Nanobody Design Against a Bacterial DUF503 Domain-Containing Protein

Target, the DUF503 domain-containing protein: MKLGTLRIVLQIPQSRSLKTKRQVVKSLKDKLKNRFNISVAEVDDNDLWQRATLGVAIVANEQVFIDQVLESVENYIASNPEVIIVDCEKAFY

Starting nanobody, numbered sequentially along the chain: QVQLQESGGGLVQAGGSLRLSCAVSGITFSDANFYWYRQAPGKQRELVAIIFSDGVTIYADSAKGRFTISRDNTKNTVYLQMDNLKPEDTAVYYCNALDSLSAYWGQGTQVTVSS

The predicted pose of the binder on its target:
């Protein structure tokens, strides 16, 4: 059993309110959960209206598979025009 | 049993075009994400393009503007249209799939671009 995590810090430059930020984050989380077998949550910066920190976790049998999923998650987020990735930290256990 | 079978590779002159196909069976095609990778002799395998289950596509810088990844959910087939081919595109091209359970790889198809 292998565990992988991804901590991603996002900037949301068009957001002008906490409500708008939360809508962007919720939409992104829903898209991720529908495309990947992962756990995803906002884990920091919850009260900031132009910044969000997402935590991603995946359990699987092989680290190579976990690595490819986490890289794909990062790439999928990067393709979203509403967000900019400003930091990304990957870890395996 | 999951199978990914690449086809459409071959020898082509620089400036020409090829269309690679990847026939997929043994997984739920509509739920999977698909990738094209390539590996030239003596080099590391590199990502060329991604198509996600929702149709979002991503391209490596070397492929942008020249290559197009697509999927046909009715034929369970992934495509890579390669236009304006260059000698540096010479490589074995691999189809790769990710579903919720695992990653799967094809055997690869050789693409050779002559000057």
């Amino acid at each position: 059993m292998k565990l992988g995590t991804l901590r991603i810090v996002l900037q949301i430059p068009q957001s002008r309110s906490l409500k708008t930020k939360r809508q962007v984050v919720k939409s992104l989380k829903d898209k991720l959960k529908n495309r990947f077998n992962i756990s995803v949550a906002e884990v920091d910066d919850n009260d900031l209206w132009q910044r969000a920190t997402l935590g991603v976790a995946i359990v699987a049998n092989e680290q190579v598979f976990i690595d490819q999923v986490l890289e794909s998650v990062e790439n999928y987020i990067a393709s979203n025009p509403e967000v900019i990735i400003v930091d990304c930290e990957k870890a395996f256990y | 049993q999951v199978q990914l079978q690449e086809s459409g590779g071959g020898l082509v002159q620089a400036g020409g075009s090829l269309r690679l196909s990847c026939a997929v069976s043994g997984i739920t095609f509509s739920d999977a994400n698909f990738y094209w990778y390539r590996q030239a002799p003596g080099k590391q395998r590199e990502l060329v393009a991604i198509i996600f289950s929702d149709g979002v596509t991503i391209y490596a810088d070397s492929a942008k503007g020249r290559f197009t990844i697509s999927r046909d959910n009715t034929k369970n087939t992934v495509y890579l249209q390669m236009d304006n081919l260059k000698p540096e595109d010479t490589a074995v091209y691999y189809c790769n799939a990710l579903d919720s359970l695992s990653a799967y790889w094809g055997q690869g198809t050789q693409v050779t671009v002559s000057s």

Every structure and outcome here is a computed prediction, not a laboratory measurement.

Round 1. Problem: Does F34L+I58V+D99Y+L101Q strengthen, weaken or preserve predicted binding to the target? Solution: It strengthens it, by this estimate. In CDR2, the binder's I58 rests on target S79, whereas the shorter V58 meets N75. In CDR3, Y99 gives up D99's faint contact with target F65, while Q101 brushes N37, V59 and A60 as well as the F65 that L101 grazes. Position 34 in CDR1 has no lasting contact either way. No single mutation can take the credit, and all four carry forward into the parent, the best design so far.

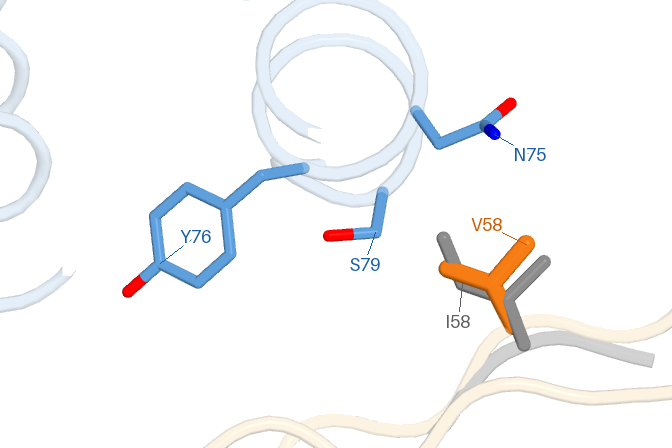
The binder's I58V near target N75, Y76 and S79, with the old side chain gray, the new one orange and target residues blue. Only one of the repeated predictions is pictured each time, with dashes for its possible hydrogen bonds; the text counts only contacts that most of the models share.

Round 2. Problem: Is the N33W variant predicted to be a weaker or stronger partner for the target? Solution: Much stronger, it appears. In CDR1, N33 hydrogen-bonds to the backbone of target R35, whereas W33 lies against target F36. Covering that aromatic side chain with a large indole ring is plausibly worth more than the lost bond. Elsewhere, the binder's Y35 settles against target Q68, and its framework Y37 gains a hydrogen bond and close contact with E71. The binder's I50, F52 and D54 lose their packing against target N75, S72 and R35 respectively, though D54 keeps its salt bridge. W33 joins the parent.

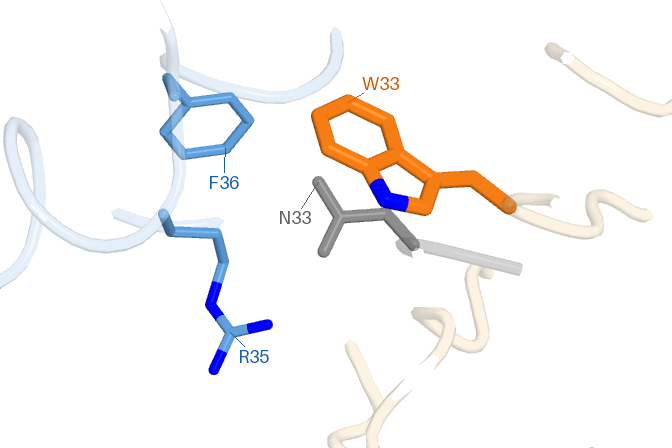
The binder's N33W beside target R35 and F36.

Round 3. Problem: Would F52N tighten or loosen the modelled grip on the target? Solution: Loosen it greatly. The parent's F52, in CDR2, presses against target R35 and F36, and with asparagine there the binder has no reliable placement. A small polar amide probably cannot replace a ring that covers both a phenylalanine and an arginine's long stem. The parent keeps F52.

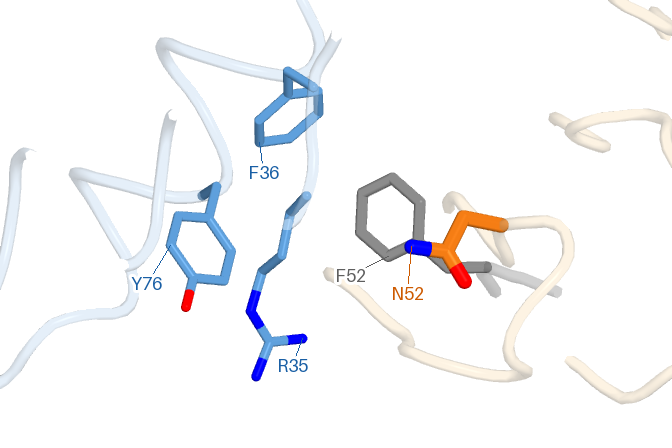
The binder's F52N with target R35, F36 and Y76.

Round 4. Problem: What is the predicted binding outcome of Y35F+F52Y+N96L+L98N? Solution: Severely impaired binding, with no dependable model of the complex. The binder's Y35F removes the hydroxyl available for bonding to target S72, and N96L in CDR3 removes the amide that bonds to Q68. L98N puts a polar group where leucine meets target F65 and Q68, while F52Y adds a hydroxyl near R35 and F36. Any of these could contribute, and none is kept.

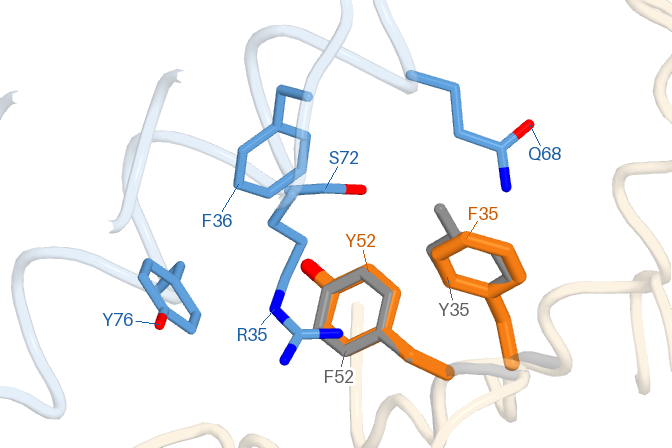
The binder's F52Y and Y35F, overlaid on the parent's pose, with target R35, F36, Q68, S72 and Y76.

Round 5. Problem: Were the binder to carry D54G, how would it fare against the target relative to the parent? Solution: Likely worse. D54 in CDR2 forms a salt bridge with target R35, whereas glycine makes no lasting contact. Losing the charge pair is the simplest explanation, so D54 stays.

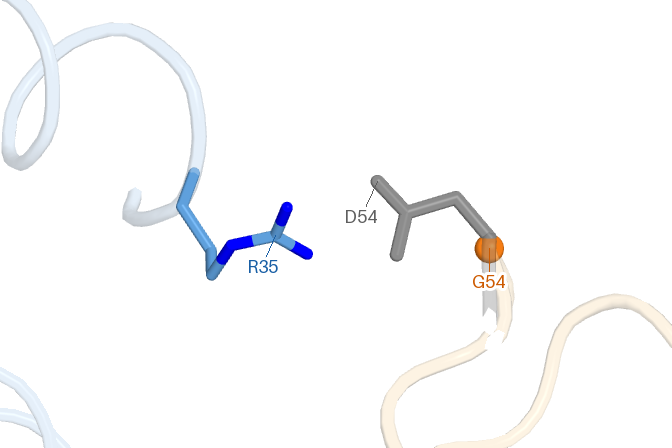
The binder's D54G next to target R35.

Round 6. Problem: By the best estimate, does Y35W+F52P+N96S+L98Q strengthen, weaken or preserve binding? Solution: It is predicted to weaken it sharply, and the binder's position becomes uncertain. Tryptophan lacks the binder's Y35 hydroxyl for target S72, and proline removes the ring lying against target R35 and F36. Serine may be too short to reach target Q68, and glutamine brings polarity beside F65. These effects cannot be separated, and the parent stands.

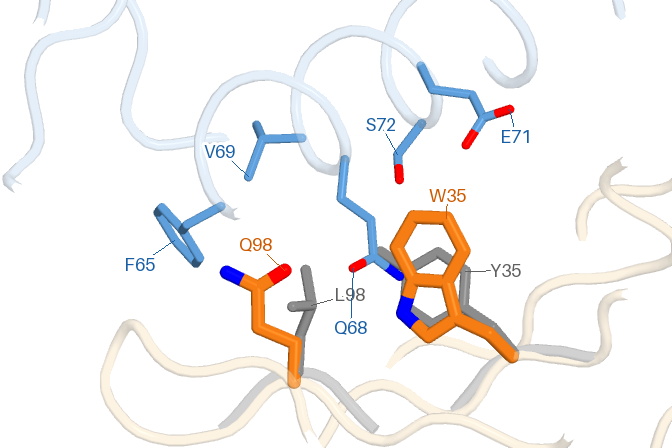
The binder's L98Q and Y35W, overlaid on the parent's pose, with target F65, Q68, V69, E71 and S72.

Round 7. Problem: Does Y35I+D54Y+N96L+Q101W make a weaker or stronger partner in the prediction? Solution: Far weaker, it appears, with no trustworthy bound arrangement. The binder loses the side chains that hydrogen-bond to target S72 and Q68 and pair with target R35. Its Q101, which leans on target F65 in the parent, also becomes much bulkier. Trading polar partners for hydrophobic ones may be the trouble, although no mutation is isolated. The set is dropped.

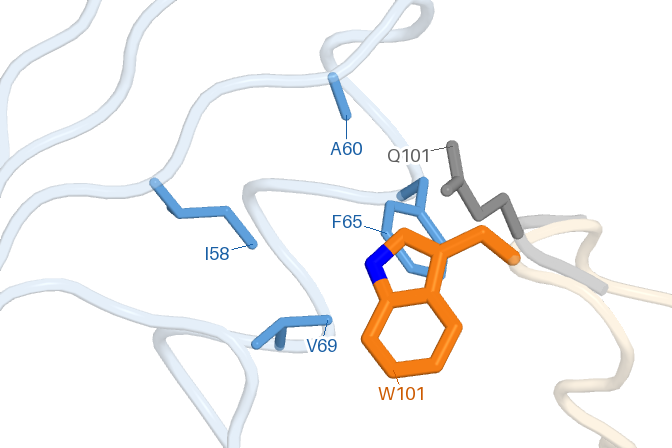
The binder's Q101W, overlaid on the parent's pose, with target I58, A60, F65 and V69.

Round 8. Problem: Is L98F expected to tighten or loosen the hold on the target? Solution: Loosen it. The binder's F98 keeps leucine's contacts with target F65 and Q68 and also reaches V69. However, the binder's Y37 loses its hydrogen bond to Q68 and its packing against E71. The larger ring seems to disturb the neighboring fit, so an added contact need not be a net gain. L98 remains.

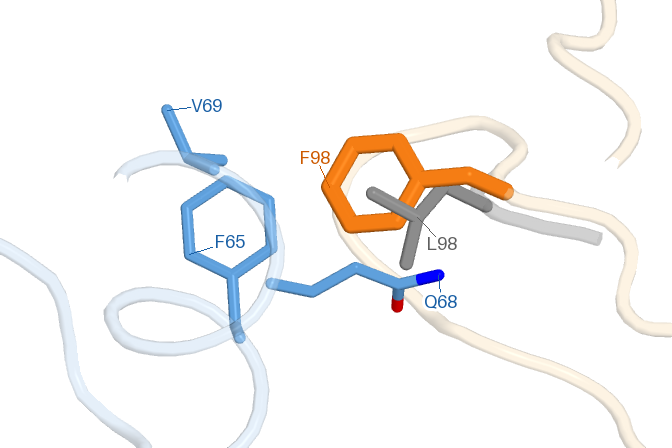
The binder's L98F among target F65, Q68 and V69.

Round 9. Problem: How is the computed binding outcome of L98Y best described? Solution: Greatly impaired binding. Leucine nestles against target F65 and Q68, but the tyrosine variant cannot be placed with confidence. It fares worse than phenylalanine, which suggests that the hydroxyl adds further bulk or an unsatisfied polar group at a snug site. The parent is unchanged.

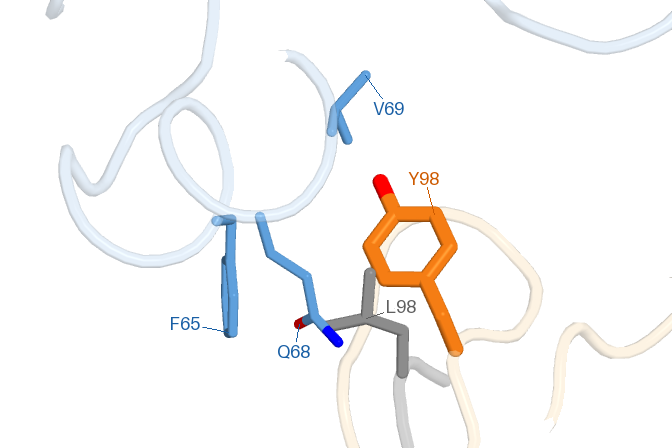
The binder's L98Y among target F65, Q68 and V69.

Round 10. Problem: With F52S, how would the binder be expected to fare against the parent? Solution: Likely far worse, and its docking is unresolved. Serine offers little to replace the ring's contact with target R35 and F36. As with asparagine, a small polar side chain seems unable to fill this space, and F52 is retained.

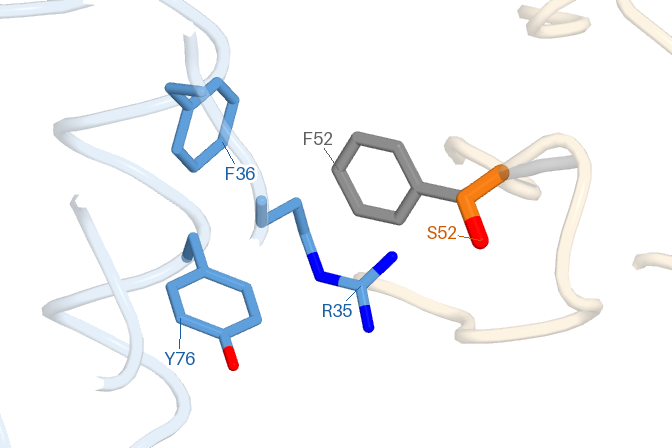
The binder's F52S, overlaid on the parent's pose, with target R35, F36 and Y76.

Round 11. Problem: Does Y35G+F52R+D54E+V56I strengthen, weaken or preserve modelled binding? Solution: It weakens it heavily, by this estimate, leaving no credible complex. Glycine strips away the binder side chain that meets target Q68 and S72. The other mutations all surround target R35: R52 brings a like charge, E54 lengthens the salt-bridging acid, and I56 enlarges the valine resting on it. Even the conservative changes cannot be judged in this company, and none carries forward.

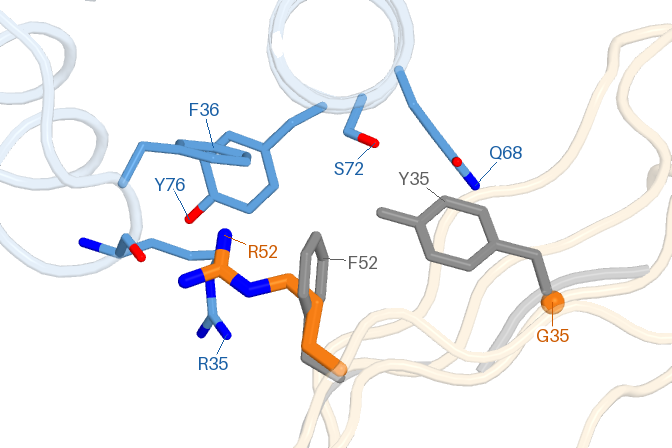
The binder's F52R and Y35G, overlaid on the parent's pose, with target R35, F36, Q68, S72 and Y76.

Round 12. Problem: Is the Y35P+I50V+D54S+V58I variant expected to be a weaker or stronger partner? Solution: Much weaker, it appears, and no clear binding mode emerges. Proline removes the binder's Y35 contacts with target Q68 and S72 and may distort the backbone, while S54 has no charge to offer target R35. I50V shortens a side chain touching target S72, and V58I enlarges one touching N75 and Y76. The cause could lie in several places, and the parent is kept.

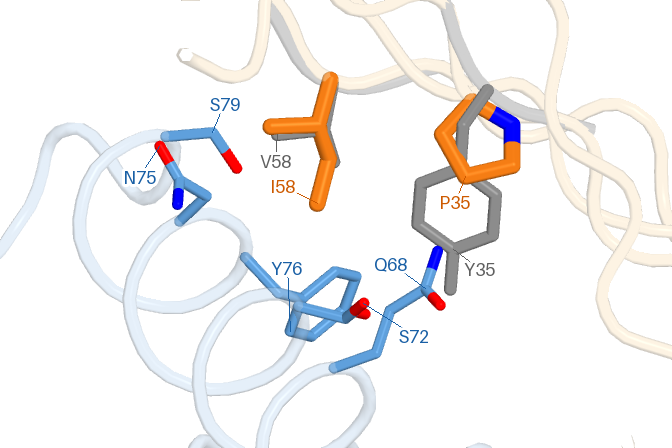
The binder's V58I and Y35P, overlaid on the parent's pose, with target Q68, S72, N75, Y76 and S79.

Round 13. Problem: Would F52L tighten or loosen the predicted grip? Solution: Loosen it. The binder's L52 still touches target R35 and F36, and its W33 gains contact with V69. Leucine does better than asparagine or serine, suggesting that hydrophobic bulk sustains the pose, while a flat aromatic ring probably covers the site best. F52 stays.

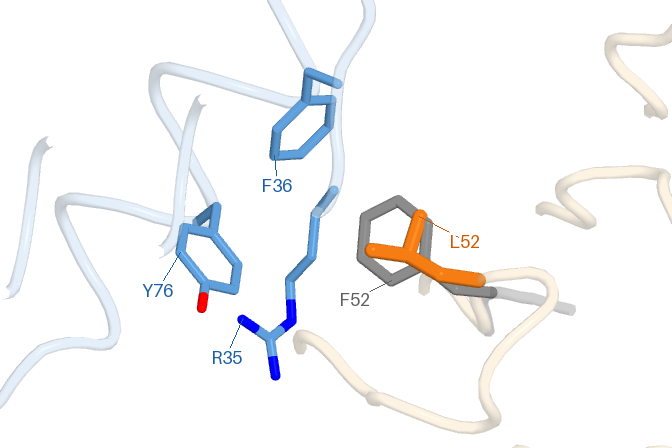
The binder's F52L with target R35, F36 and Y76.

Round 14. Problem: What binding outcome is computed for L98I? Solution: Impaired binding. The binder's I98 meets target F65 and Q68 just as leucine does, so the contacts do not explain the decline. Branching closer to the backbone may fit less comfortably. The parent keeps L98.

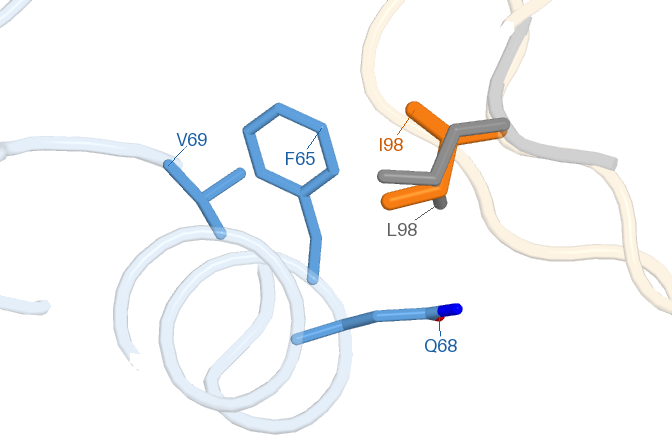
The binder's L98I among target F65, Q68 and V69.

Round 15. Problem: Were the binder to carry D54P, how would its predicted binding compare with the parent's? Solution: Likely far worse. The salt bridge to target R35 disappears, and proline makes no lasting contact, although the binder's W33 now touches R35 and its F52 touches S72. Glycine loses the same bridge at less cost, so proline may also strain the CDR2 loop. D54 is retained.

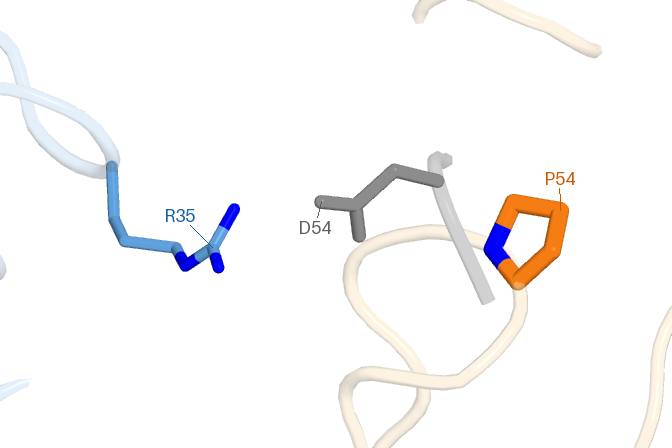
The binder's D54P next to target R35.

Round 16. Problem: Is W33R+V56I+V58I+N96F estimated to strengthen, weaken or preserve binding? Solution: It weakens it markedly, by this estimate, and the binder's placement is unreliable. Arginine replaces the indole on target F36 and may be repelled by nearby R35, while F96 cannot keep the hydrogen bond to target Q68. The isoleucines add bulk where the binder's valines meet target R35, N75 and Y76. Their separate effects are unknown, and all are discarded.

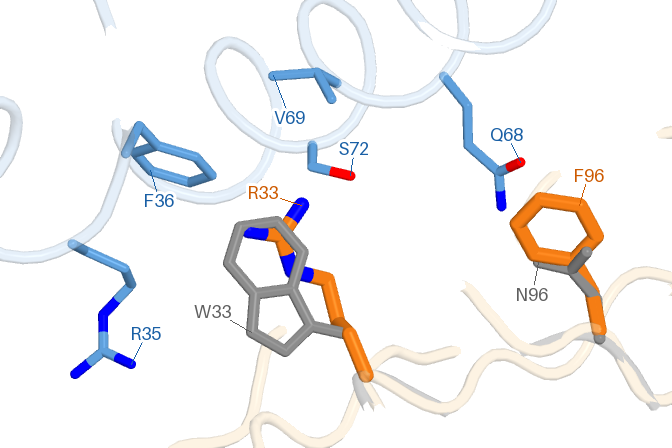
The binder's W33R and N96F, overlaid on the parent's pose, with target R35, F36, Q68, V69 and S72.

Round 17. Problem: Is the A103P variant modelled as a weaker or stronger partner for the target? Solution: Stronger, it appears. In CDR3, A103 only grazes target Q68, whereas P103 sits against V64. Proline's nonpolar ring suits a valine neighbor and may also steady the loop. The mutation is kept.

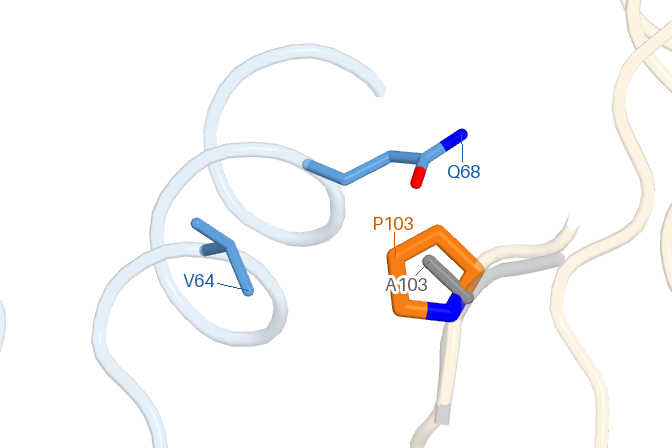
The binder's A103P near target V64 and Q68.

The best design overall carries N33W+F34L+I58V+D99Y+L101Q+A103P. It is predicted to bind far better than the starting nanobody, with a confidently modelled interface.

Final sequence: QVQLQESGGGLVQAGGSLRLSCAVSGITFSDAWLYWYRQAPGKQRELVAIIFSDGVTVYADSAKGRFTISRDNTKNTVYLQMDNLKPEDTAVYYCNALYSQSPYWGQGTQVTVSS

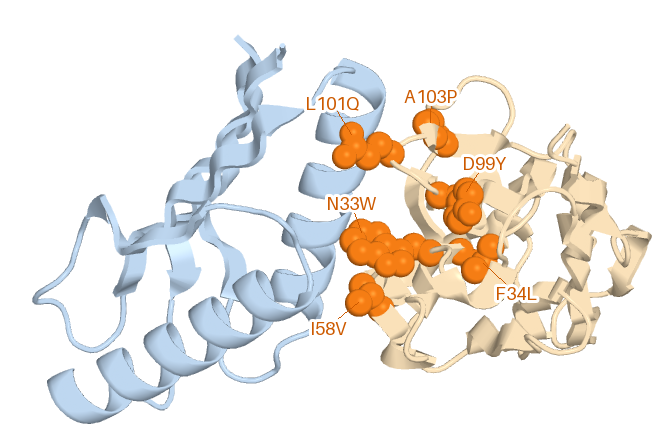
The whole final complex, with the target pale blue, the binder pale orange and side chains that differ from the start as orange spheres.

Around target R35 and F36, the predictions favor aromatic cover and a complementary charge: the binder's W33 and F52 on F36, with F52 and V56 against R35 and D54 forming the salt bridge. Along the target helix, they favor moderately sized nonpolar side chains, with the binder's L98 at F65 and Q68 and its P103 at V64.

The favored design also has hydrogen bonds from binder Y35 to target S72, from Y37 to Q68 and E71, and from N96 to Q68. Further contact comes from binder L47 at target N75, I50 at S72, V58 at N75 and Y76, and Q101 at F65. None of these binder positions is mutated alone, so their individual needs are less certain.

The predictions argue against small polar residues at binder position 52, where even leucine falls short, against aromatic rings or isoleucine at 98, and against glycine or especially proline at 54. They also disfavor replacing several interface residues at once in the combinations tried, each of which removes the binder's Y35, its N96 or both.